# Side-chain substitutions in a minibinder against Listeria MAQA_12711

The target is the UPF0178 protein MAQA_12711 from Listeria: MPKIIVDADACPVKEEIKSLAQMFHLEVIYVASYNHFGKNRVDEHWIYVDTEKEAADLRIVNVSEKGDIVITQDIGLASMLLSKCTVFSNRGEIYQDEMMTLLLEQRESRAKARRRGEYGKGPKAMTEKDRQIFKQNLEQFLTKLKFLGVDDQ

The starting design is a 79-residue minibinder: SREERKERFFERELGFARKAARKGLREGWSEEEQREAMEQFKEIFISEFKDKFGEPPDPEETKREFDKEFEEWRRKRNQ

Co-folded model of the target and the binder:
């Protein structure tokens, strides 16, 4: 059975993930820096890492196995995991190899704009509709997984 | 083109239904279990198609193609 591994430092959909994991009988592992120590609940599995930039990324890569599900907004982490994992954004989109090139280009364009002093709009706050879209998308994936199994994906 | 993207999406998603049918044969699923799987994949396809293209897929084509996969499973099961 696959696990769900959550890049938890800035994940706004933990309750939706927990609800679906319970429904599908899947293990969830939350990976967070020590800045978030003390947020865990009794029935949750948390791994805490040093606050260094890449500590969470490395730990997520190390605990993930082929067929696992990873939730993250980090494009760099997602690109490292695509060969073995299904990776969801916090808004319920599944990262694909084709979109990685586009997303990295967008990140570089924003970096160039910032060097010129140009700032785009920040990400919009998560609405209840956004949370339900995430939940629906993850649920649809887990439903497919239930009937297909990891090796048939 | 937009229509080509819709067709590729349809074929990819129908491919998952075919995989489920093959798994159902290998594992000896009941007709009820196979029908449930096909209905779930069809409902997921409709939802994802609406999200991706802003409109539902053609309902008659959708029903026809998913029914075809179920009937093919049934035929192979009886061999």
């Amino acid at each position: 059975m696959p696990k769900i591994i959550v890049d938890a430092d800035a994940c706004p959909v933990k309750e939706e993930i927990k609800s679906l994991a319970q429904m599908f009988h899947l293990e969830v592992i939350y990976v967070a820096s020590y800045n978030h120590f003390g947020k865990n609940r009794v029935d949750e599995h948390w791994i805490y890492v040093d606050t260094e930039k890449e500590a969470a990324d490395l730990r997520i890569v190390n605990v993930s196995e082929k067929g696992d599900i990873v939730i993250t907004q980090d494009i760099g982490l997602a690109s490292m995991l695509l060969s073995k994992c299904t990776v969801f954004s916090n808004r319920g989109e599944i990262y694909q190899d084709e979109m990685m090139t586009l997303l990295l280009e967008q990140r570089e364009s924003r970096a160039k704009a910032r060097r010129r002093g140009e700032y785009g709009k920040g990400p919009k706050a998560m609405t209840e509709k956004d949370r339900q879209i995430f939940k629906q998308n993850l649920e649809q994936f887990l439903t497919k997984l239930k009937f297909l199994g990891v090796d048939d994906q | 083109s937009r229509e080509e993207r819709k067709e590729r999406f349809f074929e990819r998603e129908l491919g998952f239904a075919r995989k489920a049918a093959r798994k159902g044969l290998r594992e000896g699923w009941s007709e009820e279990e196979q029908r449930e799987a096909m209905e779930q994949f069809k409902e997921i396809f409709i939802s994802e198609f609406k999200d991706k293209f802003g409109e539902p897929p053609d309902p008659e084509e959708t029903k026809r193609e998913f029914d075809k996969e179920f009937e093919e499973w049934r035929r192979k099961r009886n061999q």

The site lies along a helix near the target's C-terminus, running from polar Gln136 and Gln140, past Thr143 and positively charged Lys144, to hydrophobic Phe147 and Leu148, with Asp152 just beyond. The binder meets it with two helices and their connecting loop.

All structures and outcomes here are computed rather than measured, with each effect judged by comparing predicted interfaces. Every variant is built on the best design so far and compared with it.

## Around target Lys144, Phe147 and Leu148

The first variant changes Trp29 to Tyr in the binder's loop, where the tryptophan rests against target Phe147. It comes out behind the starting design in the prediction, with no reliable placement on the target. The smaller ring may cover Phe147 less well.

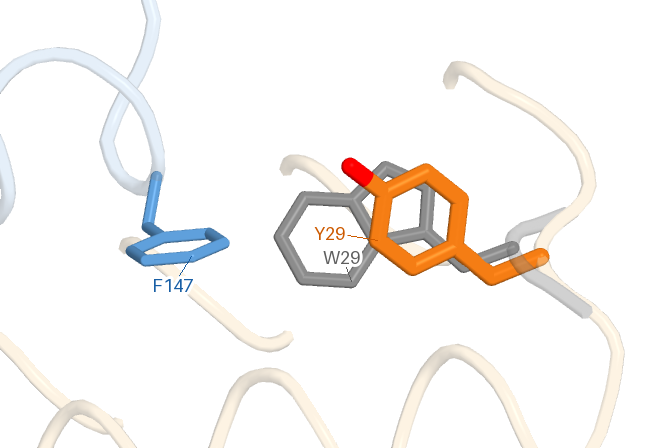
Trp29 to Tyr beside target Phe147, with the old side chain gray, the new one orange and the target blue. Only one of the repeated predictions is pictured each time, with dashes for its possible hydrogen bonds; only those that persist from model to model count as bonds in the text.

On the binder's first helix, Glu13 to Gln replaces a residue that forms a salt bridge with target Lys144. The prediction puts this variant behind and leaves its binding mode uncertain. Glutamine has nearly the same shape but is neutral, which suggests that the charge matters.

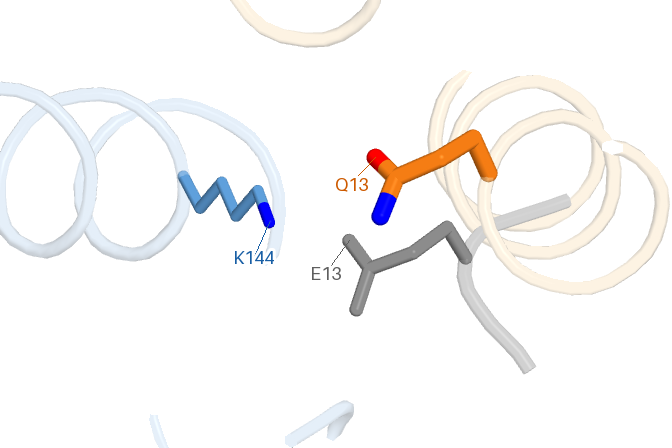
Glu13 to Gln beside target Lys144.

Farther along that helix, Lys23 to His alters a side chain lying against target Leu148. This variant falls behind, and its contacts cannot be assigned confidently. Lysine's flexible hydrocarbon stem may fit against leucine in a way that a short polar ring cannot.

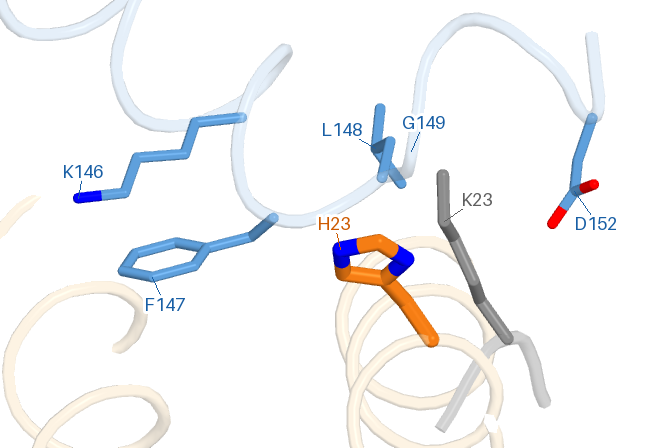
Lys23 to His with target Lys146, Phe147, Leu148, Gly149 and Asp152.

In the second helix, Ile44 to His changes a residue nestled among target Gln140, Thr143 and Lys144. It comes out behind, without a dependable docked arrangement. Even polar residues offer carbon surfaces for packing, and isoleucine probably suits these better than histidine does.

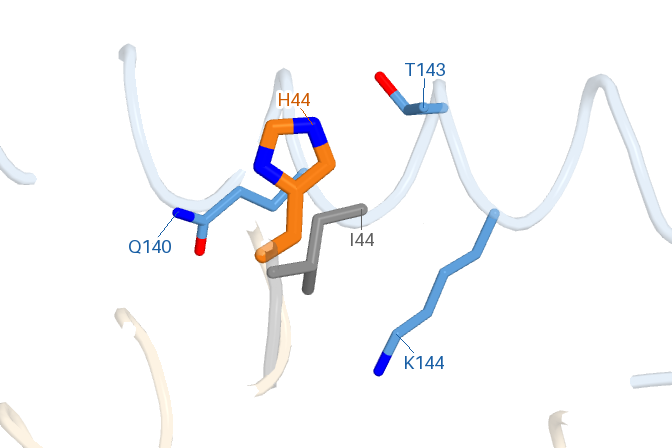
Ile44 to His, overlaid on the earlier design's pose, with target Gln140, Thr143 and Lys144.

Lys19 to Tyr replaces a first-helix residue that hydrogen bonds to the backbone of target Asp152. The variant trails in the prediction, its position unresolved. A rigid ring may be unable to bring a hydrogen bond donor to the same spot.

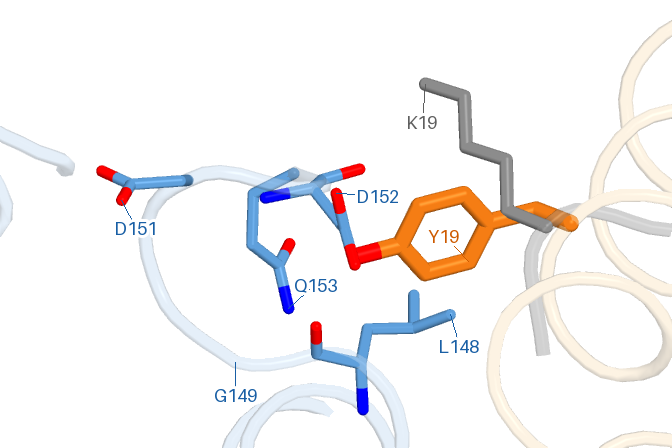
Lys19 to Tyr, overlaid on the earlier design's pose, with target Leu148, Gly149, Asp151, Asp152 and Gln153.

Lys23 to Leu puts a purely hydrophobic side chain where the lysine touches target Leu148. It too comes out behind, with no trustworthy fit. Taken with histidine, this suggests that the position benefits from lysine's reach or charge, which neither replacement supplies.

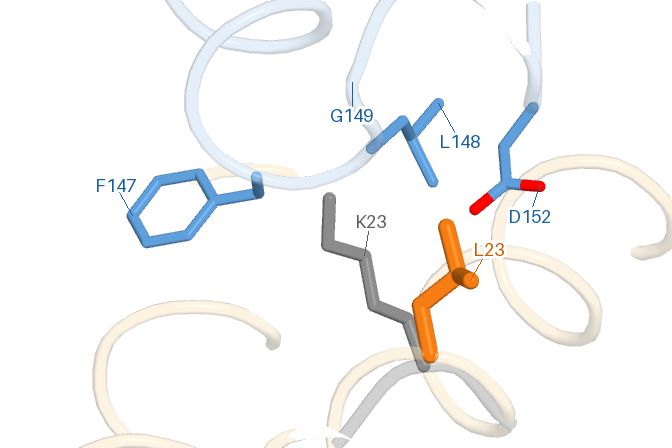
Lys23 to Leu, overlaid on the earlier design's pose, with target Phe147, Leu148, Gly149 and Asp152.

Back in the loop, Trp29 to Thr exchanges the ring against target Phe147 for a small polar side chain. The prediction places it behind and settles on no clear complex. Both substitutions here are consistent with a need for tryptophan's broad surface.

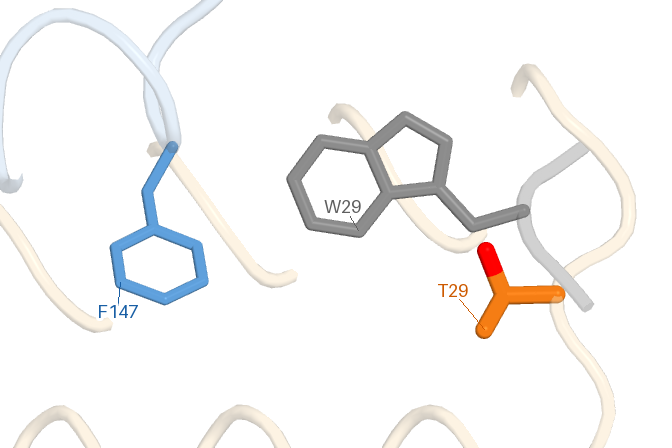
Trp29 to Thr beside target Phe147.

Glu13 to Leu makes the salt-bridge partner of target Lys144 hydrophobic. This variant lands behind, and how it sits is unclear. As with glutamine, the missing negative charge is a likely cause.

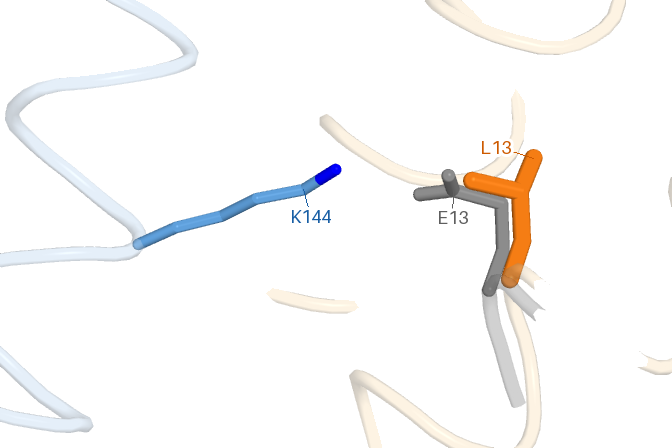
Glu13 to Leu, overlaid on the earlier design's pose, with target Lys144.

Ala37 to Leu enlarges a second-helix residue in contact with target Phe147. It comes out behind and cannot be placed with confidence. Where a methyl group already reaches the target's ring, leucine may crowd it.

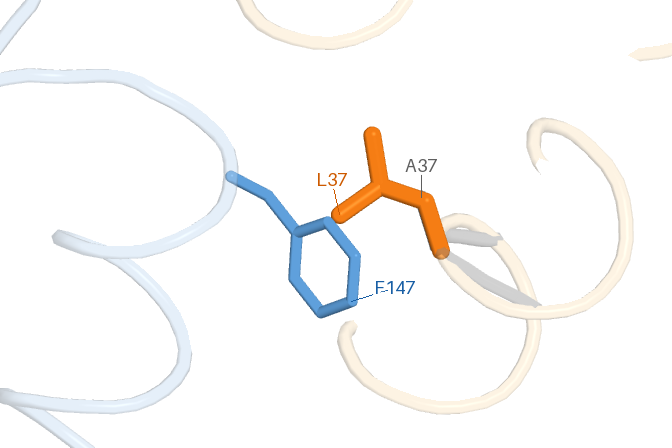
Ala37 to Leu, overlaid on the earlier design's pose, with target Phe147.

One turn along, Phe41 to Val changes a residue touching target Lys144, Phe147 and Leu148. The variant finishes behind, with uncertain geometry. Valine is probably too short to span that patch, and it generally favors helices less. The starting design remains the best design so far.

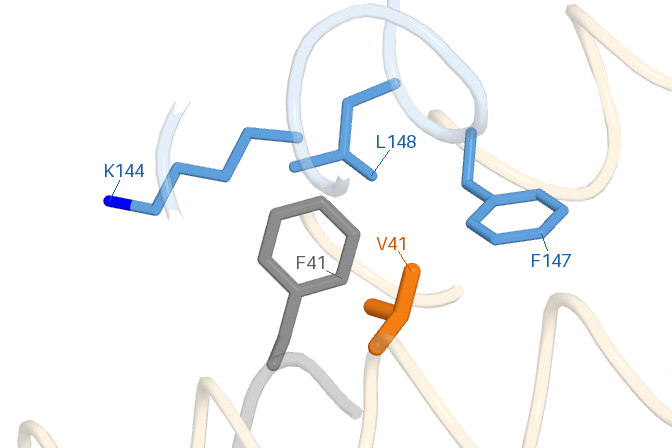
Phe41 to Val with target Lys144, Phe147 and Leu148.

## Along the binder's first helix

Arg26 to Lys keeps a positive charge at a position with no persistent target contact. The two designs come out about level in the prediction. Lysine also finds no lasting partner, which may explain the tie. A hydrogen bond appears elsewhere, between binder Asp51 and target Gln136, but the substitution is not carried forward.

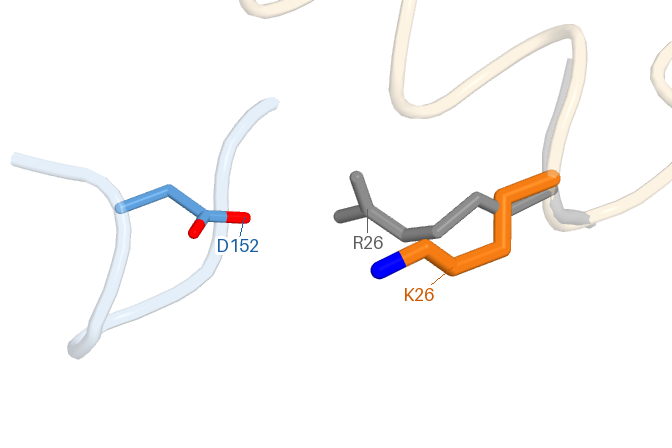
Arg26 to Lys with target Asp152.

Phe16 to Leu trades the aromatic ring against target Leu148 for a smaller, branched side chain. This variant comes out ahead in the prediction and becomes the best design so far. Binder Leu16 still touches Leu148, so the contacts alone do not explain the gain. Leucine may fit more comfortably or better support the helix.

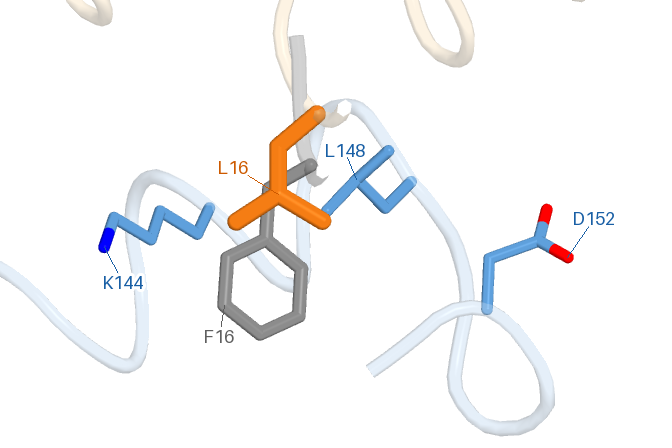
Phe16 to Leu with target Lys144, Leu148 and Asp152.

## Along the binder's second helix

With Leu16 in place, Glu48 to Asp shortens a binder side chain that forms a salt bridge with target Lys144. The variant falls far behind, and no reliable bound arrangement emerges. Since the charge is unchanged, the likely causes are aspartate's shorter reach and lower preference for helices.

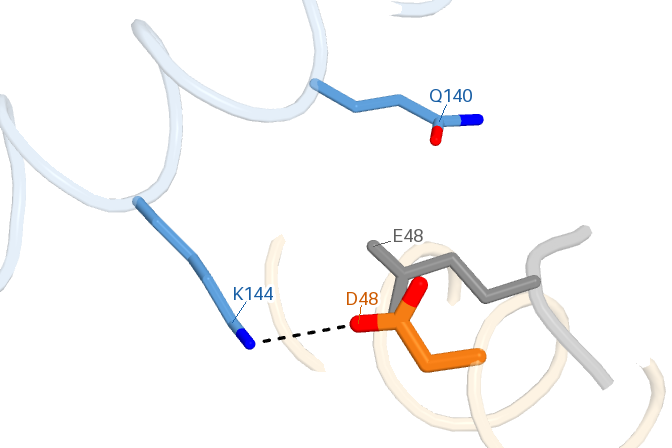
Glu48 to Asp with target Gln140 and Lys144.

Ile44 to Asn puts an amide where isoleucine meets target Gln140, Thr143 and Lys144. The prediction leaves it far behind, with its docking in doubt. Like histidine, asparagine brings polarity to a position that appears to need hydrophobic packing.

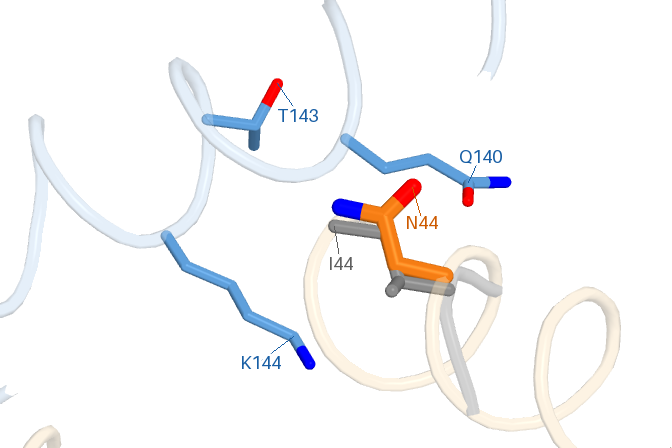
Ile44 to Asn, overlaid on the earlier design's pose, with target Gln140, Thr143 and Lys144.

Asp51 to Gln lengthens and neutralizes a residue with no consistent target partner. It comes out ahead and is kept alongside Leu16. Binder Gln51 now hydrogen bonds to target Asn137, plausibly because the extra length brings its amide within reach of this polar end of the site.

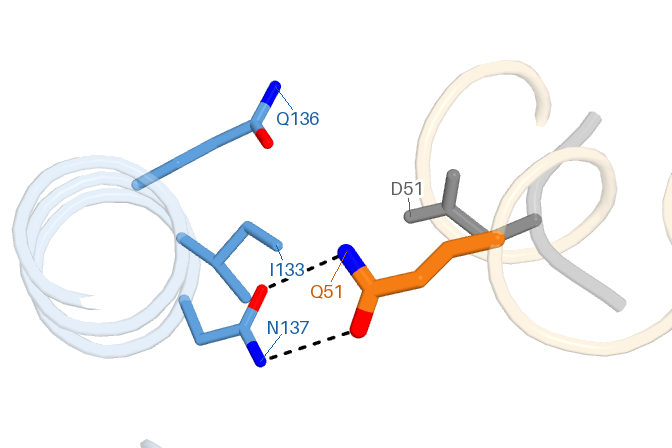
Asp51 to Gln with target Ile133, Gln136 and Asn137.

At the other end of the helix, Glu33 to Tyr replaces another residue lacking a regular target contact. The prediction puts this variant ahead, making it the best design so far. Binder Tyr33 and Glu36 both now lie against target Phe147, and binder Lys23 gains a hydrogen bond to the backbone of target Leu148. The new ring probably helps enclose Phe147 and settle the neighboring side chains.

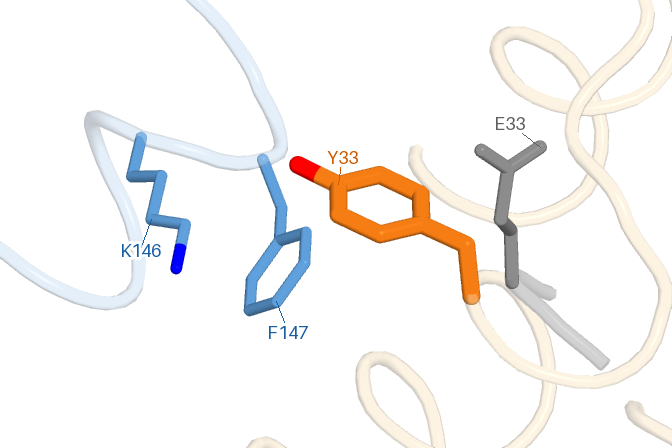
Glu33 to Tyr with target Lys146 and Phe147.

## Opposite target Lys144

In the binder carrying Leu16, Tyr33 and Gln51, Glu13 to Tyr replaces the acid paired with target Lys144 by a hydroxyl-bearing ring. It comes out far behind and is not kept. Binder Tyr13 hydrogen bonds to Lys144 and binder Tyr33 gains contact with target Lys146, but the hydrogen bonds from binder Lys23 to target Leu148 and from binder Gln51 to target Asn137 disappear. Together with glutamine and leucine, this suggests that a neutral side chain cannot stand in for the salt bridge.

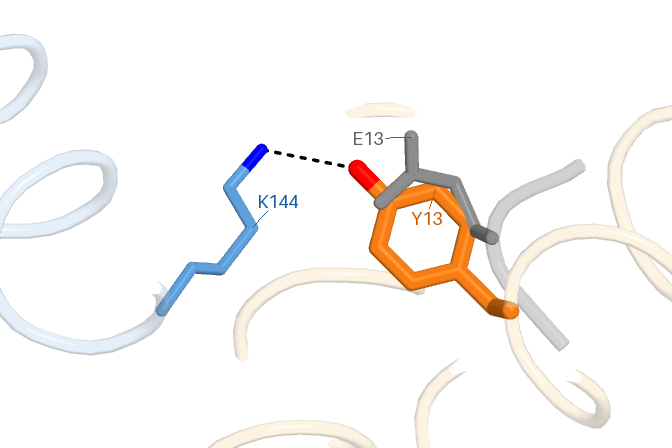
Glu13 to Tyr beside target Lys144.

## The whole interface

The best design overall combines Phe16 to Leu, Glu33 to Tyr and Asp51 to Gln. It comes out far ahead of the start in the prediction, with a confidently modelled interface.

Its sequence is: SREERKERFFERELGLARKAARKGLREGWSEEYQREAMEQFKEIFISEFKQKFGEPPDPEETKREFDKEFEEWRRKRNQ

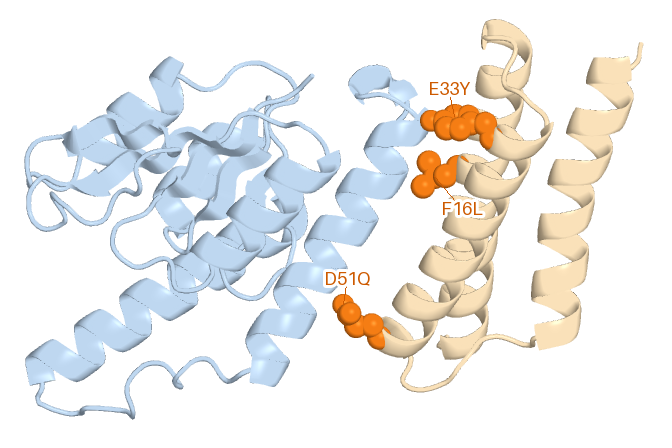
The final complex, with the target pale blue, the binder pale orange and side chains that differ from the start as orange spheres.

The predictions favor a binder that wraps target Phe147 and Leu148 in side chains of well-matched size. On the binder, that means aromatic Trp29, Tyr33 and Phe41, small Ala37, aliphatic Leu16 and long Lys23, with further packing from Glu36 and Gln40. Lysine is also preferred over tyrosine at binder position 19, although its initial hydrogen bond is not among the final contacts.

Around target Lys144, they favor glutamate at binder positions 13 and 48, with hydrophobic Ile44 alongside. At the polar end, binder Gln51 hydrogen bonds to target Asn137, while binder Ser47, which is never varied, does so with target Gln136 and Gln140.

On the binder side, the predictions advise against neutralizing Glu13, shortening Glu48 or Lys23, shrinking Trp29 or Phe41, adding bulk at Ala37, and making Ile44 polar.